The target is the uncharacterized protein sll0720 from Synechocystis sp.

Target sequence: MTADKYTVAINENALKILGEIVFLMGASQNFAKYPVSFIINYLLPSIYLNQYRIYRTVKDNKPIGFACWAFINDQVEKELIENDINLSVEERNSGENIYVLYFIAPFGHAKQIVHDLKNNIFPNKIVKGLRLDKDGKKVLRVATYYC

Starting nanobody sequence: QLQLVETGGGLVKPGGSLRLSCVVSGFTLNKHFMAWVRQAPGKELEWVSDISRGGVYKYYADSVKGRFTISTDNAKNTLYLQMSSLKPEDTAVYYCARYSLRLGFKPAYWGQGTQVTVSS

Modelled complex:
Amino acid sequence: MTADKYTVAINENALKILGEIVFLMGASQNFAKYPVSFIINYLLPSIYLNQYRIYRTVKDNKPIGFACWAFINDQVEKELIENDINLSVEERNSGENIYVLYFIAPFGHAKQIVHDLKNNIFPNKIVKGLRLDKDGKKVLRVATYYC
Amino acid sequence: QLQLVETGGGLVKPGGSLRLSCVVSGFTLNKHFMAWVRQAPGKELEWVSDISRGGVYKYYADSVKGRFTISTDNAKNTLYLQMSSLKPEDTAVYYCARYSLRLGFKPAYWGQGTQVTVSS
Repeated sequence: MTADKYTVAINENALKILGEIVFLMGASQNFAKYPVSFIINYLLPSIYLNQYRIYRTVKDNKPIGFACWAFINDQVEKELIENDINLSVEERNSGENIYVLYFIAPFGHAKQIVHDLKNNIFPNKIVKGLRLDKDGKKVLRVATYYC
Repeated sequence: QLQLVETGGGLVKPGGSLRLSCVVSGFTLNKHFMAWVRQAPGKELEWVSDISRGGVYKYYADSVKGRFTISTDNAKNTLYLQMSSLKPEDTAVYYCARYSLRLGFKPAYWGQGTQVTVSS
């Protein structure tokens, strides 16, 4: 039996981050119906890898946003686009294509978070994301951001 | 193209066992959440079991817990459902399905199903 590395590395800080993610997902129309297994299998690897940012208000430290990303090679990118694969810990650091995987900003802070990603996290980088059709089945395009 | 093909159904007596297989092609099975879902005659679809990427987590409906085991053979790109202590209420068409994260993290790509009949 194999267990993912991130399940054995859970500490108090990671538990705090998971709680904040649950709060953000609950406030998000897009994510509110997602099961706990999504958090464990799709988000927790990014927390383990420290390939995420959580955003909080200055005044009362309230969580307002979450973004996570991966660095993938061309083959992993192809599989993600074509088959919507669940990226392993290893695949999330497989190459040089930077993908923002999940972005949760239910309170209207998306612009500020994008600004931080472009200017502070990925300055002078090319960052990609997937844009899907109305039904969520088909990738319409790979959105490219020149940071 | 993406394809899921279930086999292993049949007629079995109460208390018996069956092993269902689902051979997939067009994708790598162990990189996805996979499910078994069943539909009894005249009934709605009922989720049976899930398995996460690489088999790390396995989940079961209360109605089958302790009797059914989900597993994979990654070398054969095959998903299994080992069913034991079968009951007449397990009679259904059993479908293999792949989850779609993009569609809200639910089963979205389906095989044709295999019939399981449990009767005296």

Nothing here was measured in a binding experiment; all structures and outcomes are computed predictions.

## Variant 1: p.Phe33Gln + p.Leu101Gly

In the starting nanobody, Phe33 in CDR1 rested against the target's Ser37 and Asn41. Leu101 in CDR3 sat among target Tyr34, Phe38, Tyr42 and Tyr102, its backbone hydrogen-bonded to Asp84.

Changing them to glutamine and glycine was predicted to be tolerated, without a gain, so the starting design remained the incumbent. The variant could not be placed reliably on the target, leaving no contacts to explain the result.

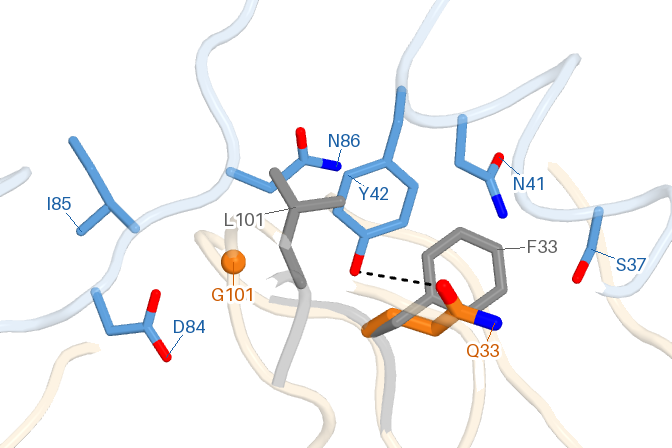
p.Phe33Gln + p.Leu101Gly near target Asn41, Tyr42 and Asp84, with old side chains in gray, new in orange and target residues in blue. In every panel, a dashed line is a polar contact in that particular model; the text counts only contacts that most of the models share.

## Variant 2: p.Lys31Asn + p.Arg53Ser

Lys31 in CDR1 formed salt bridges with target Glu79 and Glu91. Arg53 in CDR2 also paired with Glu91 and hydrogen-bonded to the target backbone at Asn86.

With asparagine and serine in their places, predicted affinity was lower, and the binding geometry was uncertain. Short, neutral side chains cannot form those salt bridges, a likely cost, although neither substitution was tested alone.

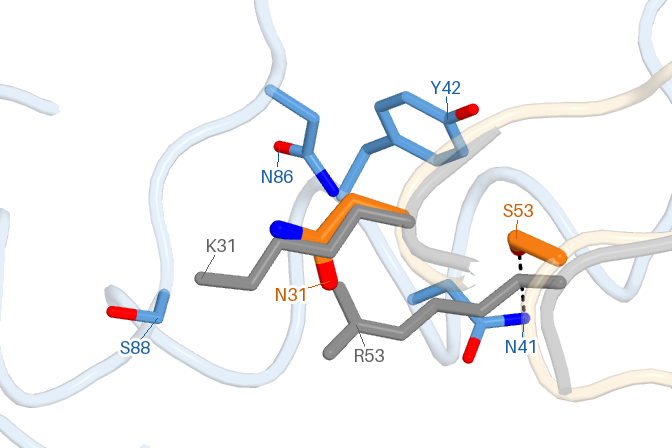
p.Lys31Asn + p.Arg53Ser, shown with target Asn86 and Ser88.

## Variant 3: p.Phe33Gln + p.Lys58Thr

Glutamine again replaced the Phe33 ring beside target Ser37 and Asn41. In CDR2, threonine replaced Lys58, which had no consistent contact with the target.

This variant was predicted to bind more weakly and was set aside. It gave no dependable model of the complex, so the cause remained unclear.

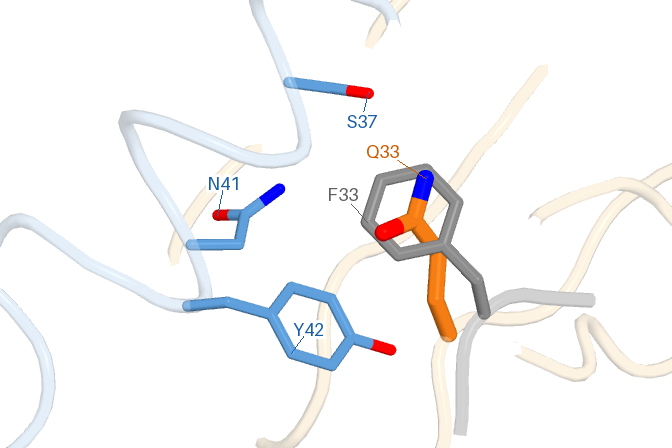
p.Phe33Gln beside target Ser37, Asn41 and Tyr42.

## Variant 4: p.Leu103Asn + p.Phe105Ile

Both substitutions fell in CDR3. Leu103 leaned on target Lys137, while Phe105 lay against Tyr34, Pro35, Ser37, Phe38 and Tyr42 of the target.

The pair was expected to reduce affinity, and the incumbent stayed. The new contacts could not be assigned, but taking a ring from an aromatic patch, or making a leucine polar, could have weakened hydrophobic packing.

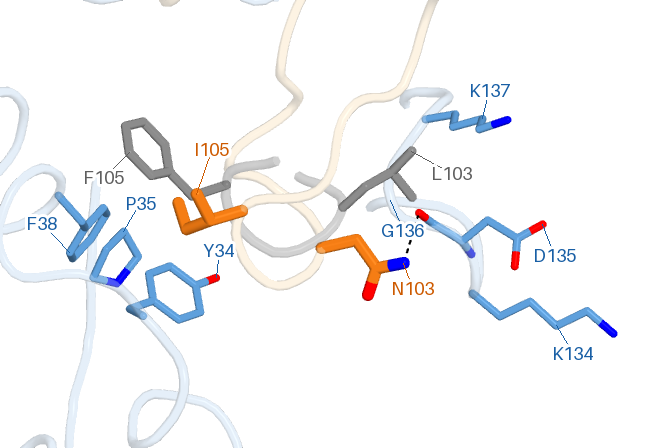
p.Leu103Asn + p.Phe105Ile with target Tyr34, Pro35, Phe38 and Lys137.

## Variant 5: p.Val56Ile + p.Arg102Ala

Val56 in CDR2 only grazed target Ala3. Arg102 in CDR3 formed a salt bridge with target Asp84, hydrogen-bonded to the backbone of Leu80 and Ile81, and pressed against Leu132 and Gly136.

The variant was predicted to bind far more tightly and became the incumbent. Ile56 touched target Asp4, while Ala102 kept only the backbone hydrogen bond to Asp84. A tally of contacts would have pointed the other way. Perhaps fitting a bulky, charged arginine beside the target's leucines cost more than its bonds repaid, though this variant alone could not separate the two substitutions.

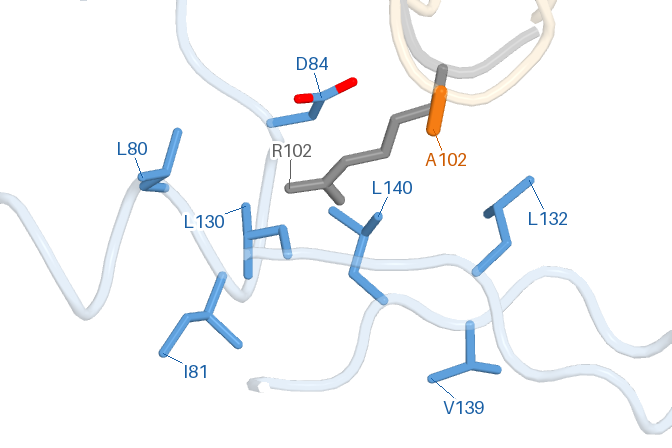
p.Arg102Ala among target Leu80, Asp84, Leu130 and Leu132.

## Variant 6: p.Leu101Gly + p.Ala102Arg

In the new incumbent, Leu101 nestled against target Phe38, Tyr42 and Tyr102. Both it and its neighbor Ala102 bonded to target Asp84 through their backbones.

The predicted effect of the substitutions was negative. Gly101 made backbone hydrogen bonds with Asp84, and Arg102 regained its salt bridge while contacting target Leu130 and Leu132. Those gains apparently did not offset the arginine's bulk, the missing leucine, or both.

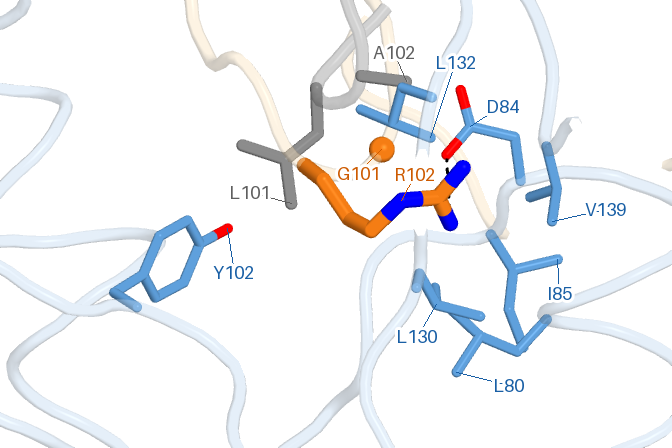
p.Leu101Gly + p.Ala102Arg near target Asp84, Tyr102, Leu130 and Leu132.

## Variant 7: p.Phe33Arg + p.Ala102Arg

Arginine replaced both Phe33, which touched target Asn41, and Ala102, whose backbone bonded to target Asp84.

Predicted affinity was far lower, and no trustworthy binding arrangement emerged. The result fit the idea that position 102 suited a small residue, but the new charge at position 33 may also have contributed.

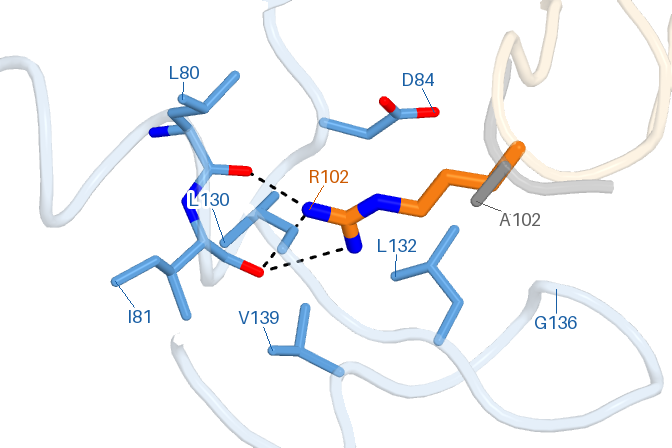
p.Ala102Arg with target Asp84, Leu130 and Leu132.

## Variant 8: p.Ile56Val

This substitution returned CDR2's Ile56, which lay against target Asp4, to the original valine.

It was predicted to be tolerated, with essentially no change, and the incumbent kept isoleucine. Valine also reached Asp4, so the extra methyl group seemed to matter little. That pointed to p.Arg102Ala as the source of the large gain in variant 5.

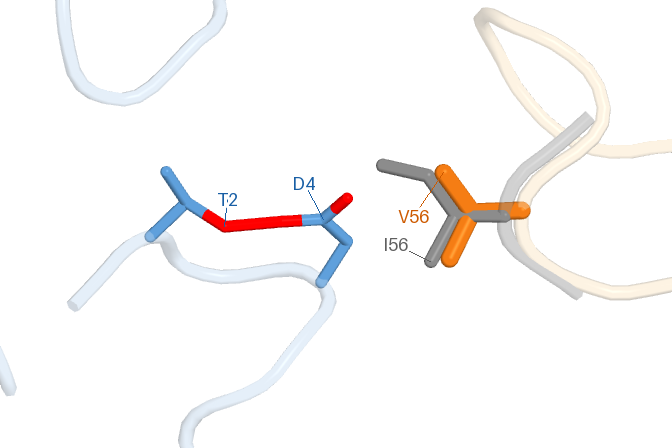
p.Ile56Val beside target Thr2 and Asp4.

## Variant 9: p.Phe27Thr

Phe27 in CDR1 made only glancing contact with target Asn83. Threonine put a small, polar side chain in place of the ring.

Predicted affinity was slightly higher, and the substitution was carried forward. Thr27 settled against Asn83, suggesting that a compact residue fitted this polar spot a little more comfortably.

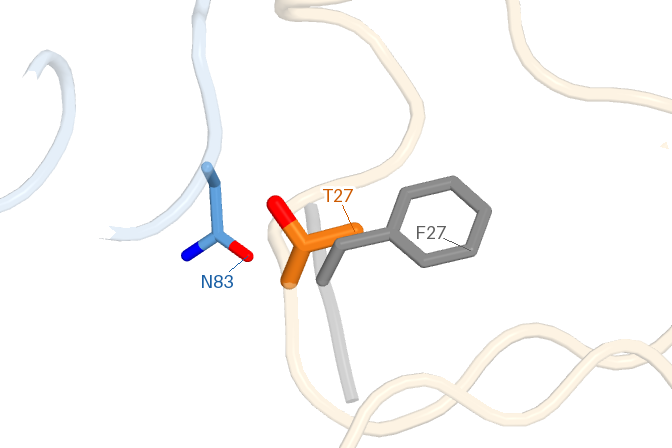
p.Phe27Thr next to target Asn83.

## Variant 10: p.His32Tyr + p.Gly104Tyr

His32 in CDR1 rested on target Asn83 and Ile85, and Gly104 in CDR3 just brushed target Tyr34. Both became tyrosine.

The pair was predicted to be severely damaging and was dropped. With no reliable placement to inspect, the explanation is tentative: either ring might have crowded the interface, or CDR3 might have needed glycine's backbone freedom.

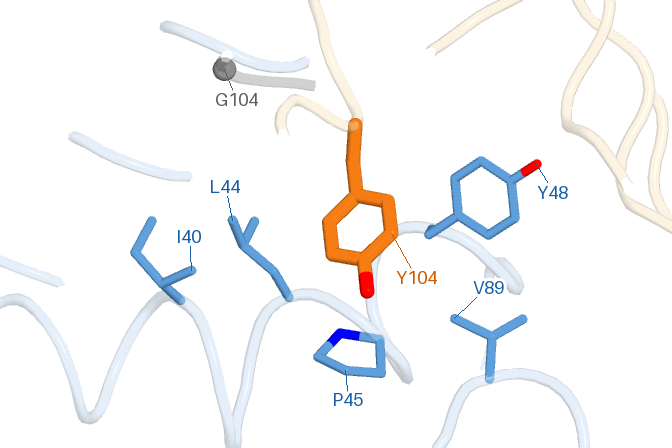
p.Gly104Tyr, shown with target Ile40, Leu44, Pro45 and Tyr48.

## Variant 11: p.Phe33Gln + p.Leu101Gly

The substitutions of variant 1 returned, now alongside Thr27, Ile56 and Ala102. Beforehand, Phe33 contacted target Ser37 and Asn41, and Leu101 contacted target Phe38, Tyr42 and Tyr102.

This time the pair was predicted to be advantageous, and the variant became the incumbent. Gln33 hydrogen-bonded to target Tyr42, and the Gly101 backbone bonded to target Asp84 and Tyr102, although the binder's Phe105 lost much of its packing. Glycine may have let the loop trade hydrophobic contact for a closer backbone fit. Since the same pair had earlier been neutral, its value seemed to depend on context, plausibly the alanine next door.

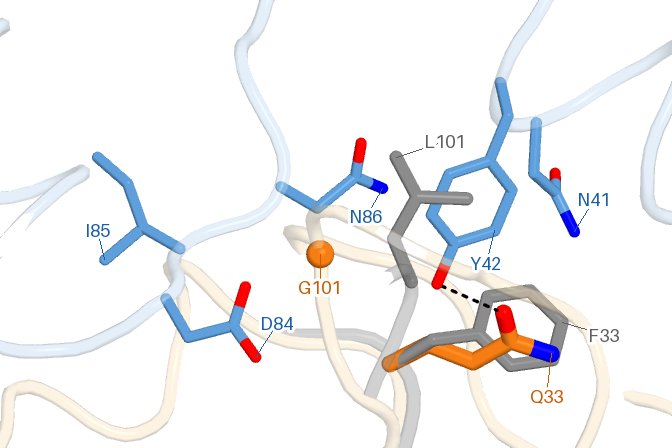
p.Phe33Gln + p.Leu101Gly with target Asn41, Tyr42 and Asp84.

## Variant 12: p.Ile56Arg

By now, Ile56 only skimmed Ala3, Asp4 and Tyr6 near the target's N terminus. Arginine brought a long, positively charged side chain to this edge.

The substitution was expected to reduce affinity sharply. No credible complex was obtained, so the reason was unclear, but a nearby aspartate was evidently not enough to make arginine welcome.

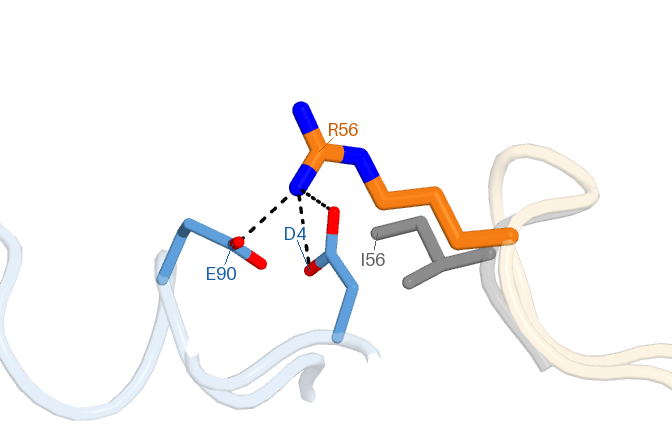
p.Ile56Arg with target Asp4 and Glu90.

## Variant 13: p.Gly101Leu

Leucine was restored at Gly101, whose backbone had been hydrogen-bonding to target Asp84 and Tyr102.

The variant was predicted to bind more weakly, so glycine stayed. Leu101 recovered its contacts with the target's aromatic rings, but the backbone-to-backbone bond with Asp84 disappeared. So did the hydrogen bonds from binder Gln33 to target Tyr42 and from binder Ser100 to Asp84. In this background, glycine probably made room for a polar network worth more than leucine's packing.

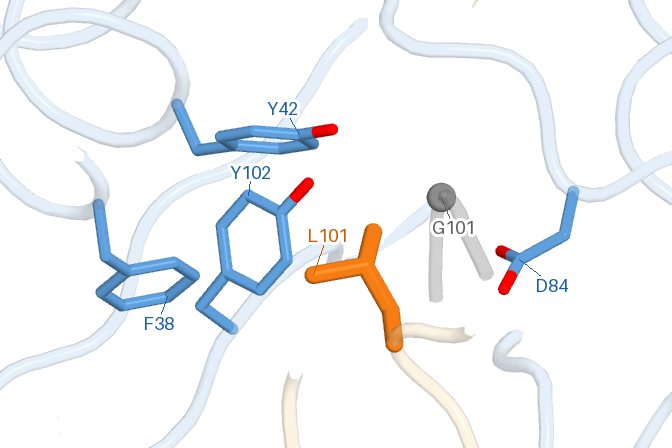
p.Gly101Leu among target Phe38, Tyr42, Asp84 and Tyr102.

## Variant 14: p.Ile56Lys + p.Phe105Tyr

Lysine replaced Ile56, at the fringe of target Ala3, Asp4 and Tyr6. Phe105, lying against target Tyr34, gained a hydroxyl group.

Together they had a negative predicted effect. Lys56 touched Ala3 without forming a salt bridge to Asp4, and Tyr105 stayed on Tyr34. These contacts did not explain the decline, though variant 12 also hinted that a long, positive side chain was a poor match for position 56.

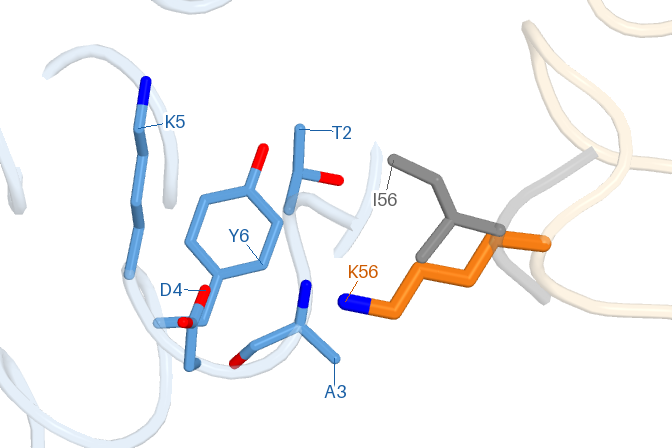
p.Ile56Lys near target Ala3, Asp4 and Tyr6.

## Variant 15: p.Gln33Ile + p.Tyr109Asn

Both old residues made hydrogen bonds: Gln33 to target Tyr42, and Tyr109 in CDR3 to target Asp84.

Predicted affinity was probably lower, and the incumbent was retained. Ile33 sat against target Asn41, Tyr42 and Asn86, while Asn109 scarcely reached target Lys137. Losing the original hydrogen bonds may have outweighed the gains, which included a salt bridge from binder Arg98 to Asp84.

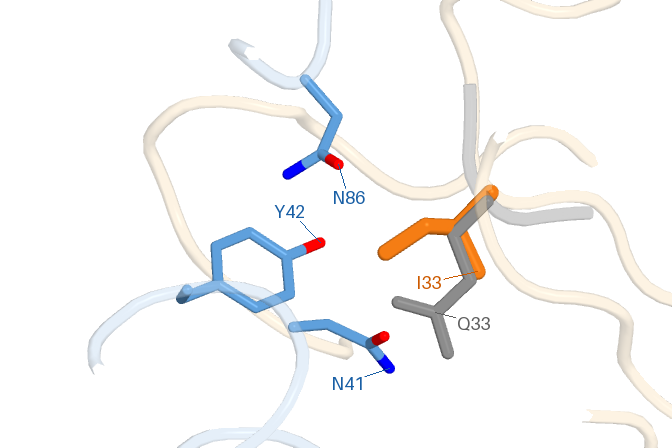
p.Gln33Ile beside target Asn41, Tyr42 and Asn86.

## Variant 16: p.Tyr99Leu + p.Phe105Tyr

In CDR3, Tyr99 had only marginal contact with target Tyr42 and Asp84, and Phe105 rested on target Tyr34.

Predicted affinity was about the same, so neither substitution was kept. Leu99 remained peripheral, and Tyr105 contacted target Tyr34 and Pro35. Tyrosine's apparent acceptability here made Lys56 the likelier cause of the decline in variant 14.

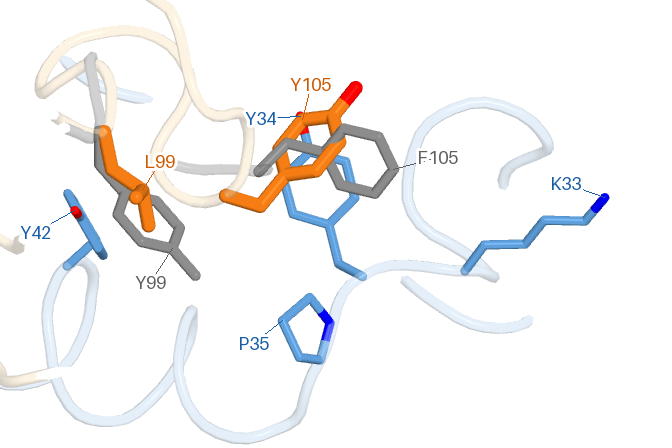
p.Tyr99Leu + p.Phe105Tyr with target Tyr34, Pro35 and Tyr42.

## Variant 17: p.Thr27Phe + p.Ala102Arg

Two positions reverted to their starting residues. Thr27 had been touching target Asn83, while Ala102 lay against target Leu130 and bonded through its backbone to Asp84.

The variant was predicted to bind far more weakly, and its position on the target was unresolved. Because position 27 had earlier made only a slight difference, arginine at 102 was the more likely main cause.

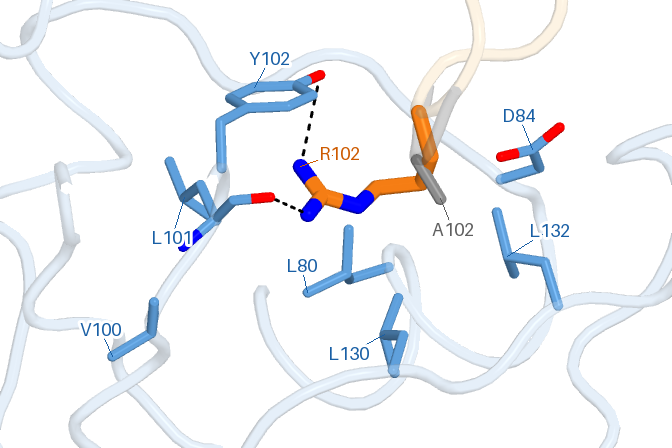
p.Ala102Arg near target Asp84, Tyr102, Leu130 and Leu132.

## What the target wants from a binder

The best design was variant 11, carrying p.Phe27Thr + p.Phe33Gln + p.Val56Ile + p.Leu101Gly + p.Arg102Ala, numbered sequentially along the chain rather than by an antibody scheme. It was predicted to bind far more tightly than the starting nanobody, with moderate confidence in the modelled interface.

Final sequence: QLQLVETGGGLVKPGGSLRLSCVVSGTTLNKHQMAWVRQAPGKELEWVSDISRGGIYKYYADSVKGRFTISTDNAKNTLYLQMSSLKPEDTAVYYCARYSGALGFKPAYWGQGTQVTVSS

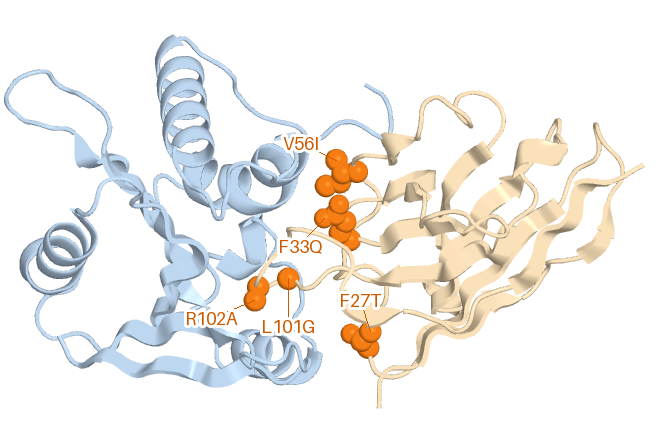
The final complex, with the target in pale blue, the binder in pale orange and side chains that differ from the start as orange spheres.

Above all, the predictions favored small CDR3 residues near target Asp84. Alanine at binder position 102 appeared to supply the largest gain, and every variant restoring arginine fared worse, though each carried a second substitution. Glycine was preferred to leucine at 101 with Ala102 and Gln33 present. The backbones at 101 and 102, together with binder Ser100 and Tyr109, surrounded Asp84 with hydrogen bonds.

Elsewhere on the binder, the favored design kept positive Lys31 and Arg53 facing the target's glutamates, His32 against target Asn83 and Ile85, and an aromatic ring at 105 against target Tyr34. It added a hydrogen-bonding glutamine at 33 for target Tyr42 and, for a slight benefit, a compact threonine at 27.

Position 56 accepted valine or isoleucine, but the predictions argued against a long, positive side chain there. They also disfavored three paired changes: removing the charges at 31 and 53, placing tyrosines at 32 and 104, and swapping Leu103 and Phe105 for asparagine and isoleucine.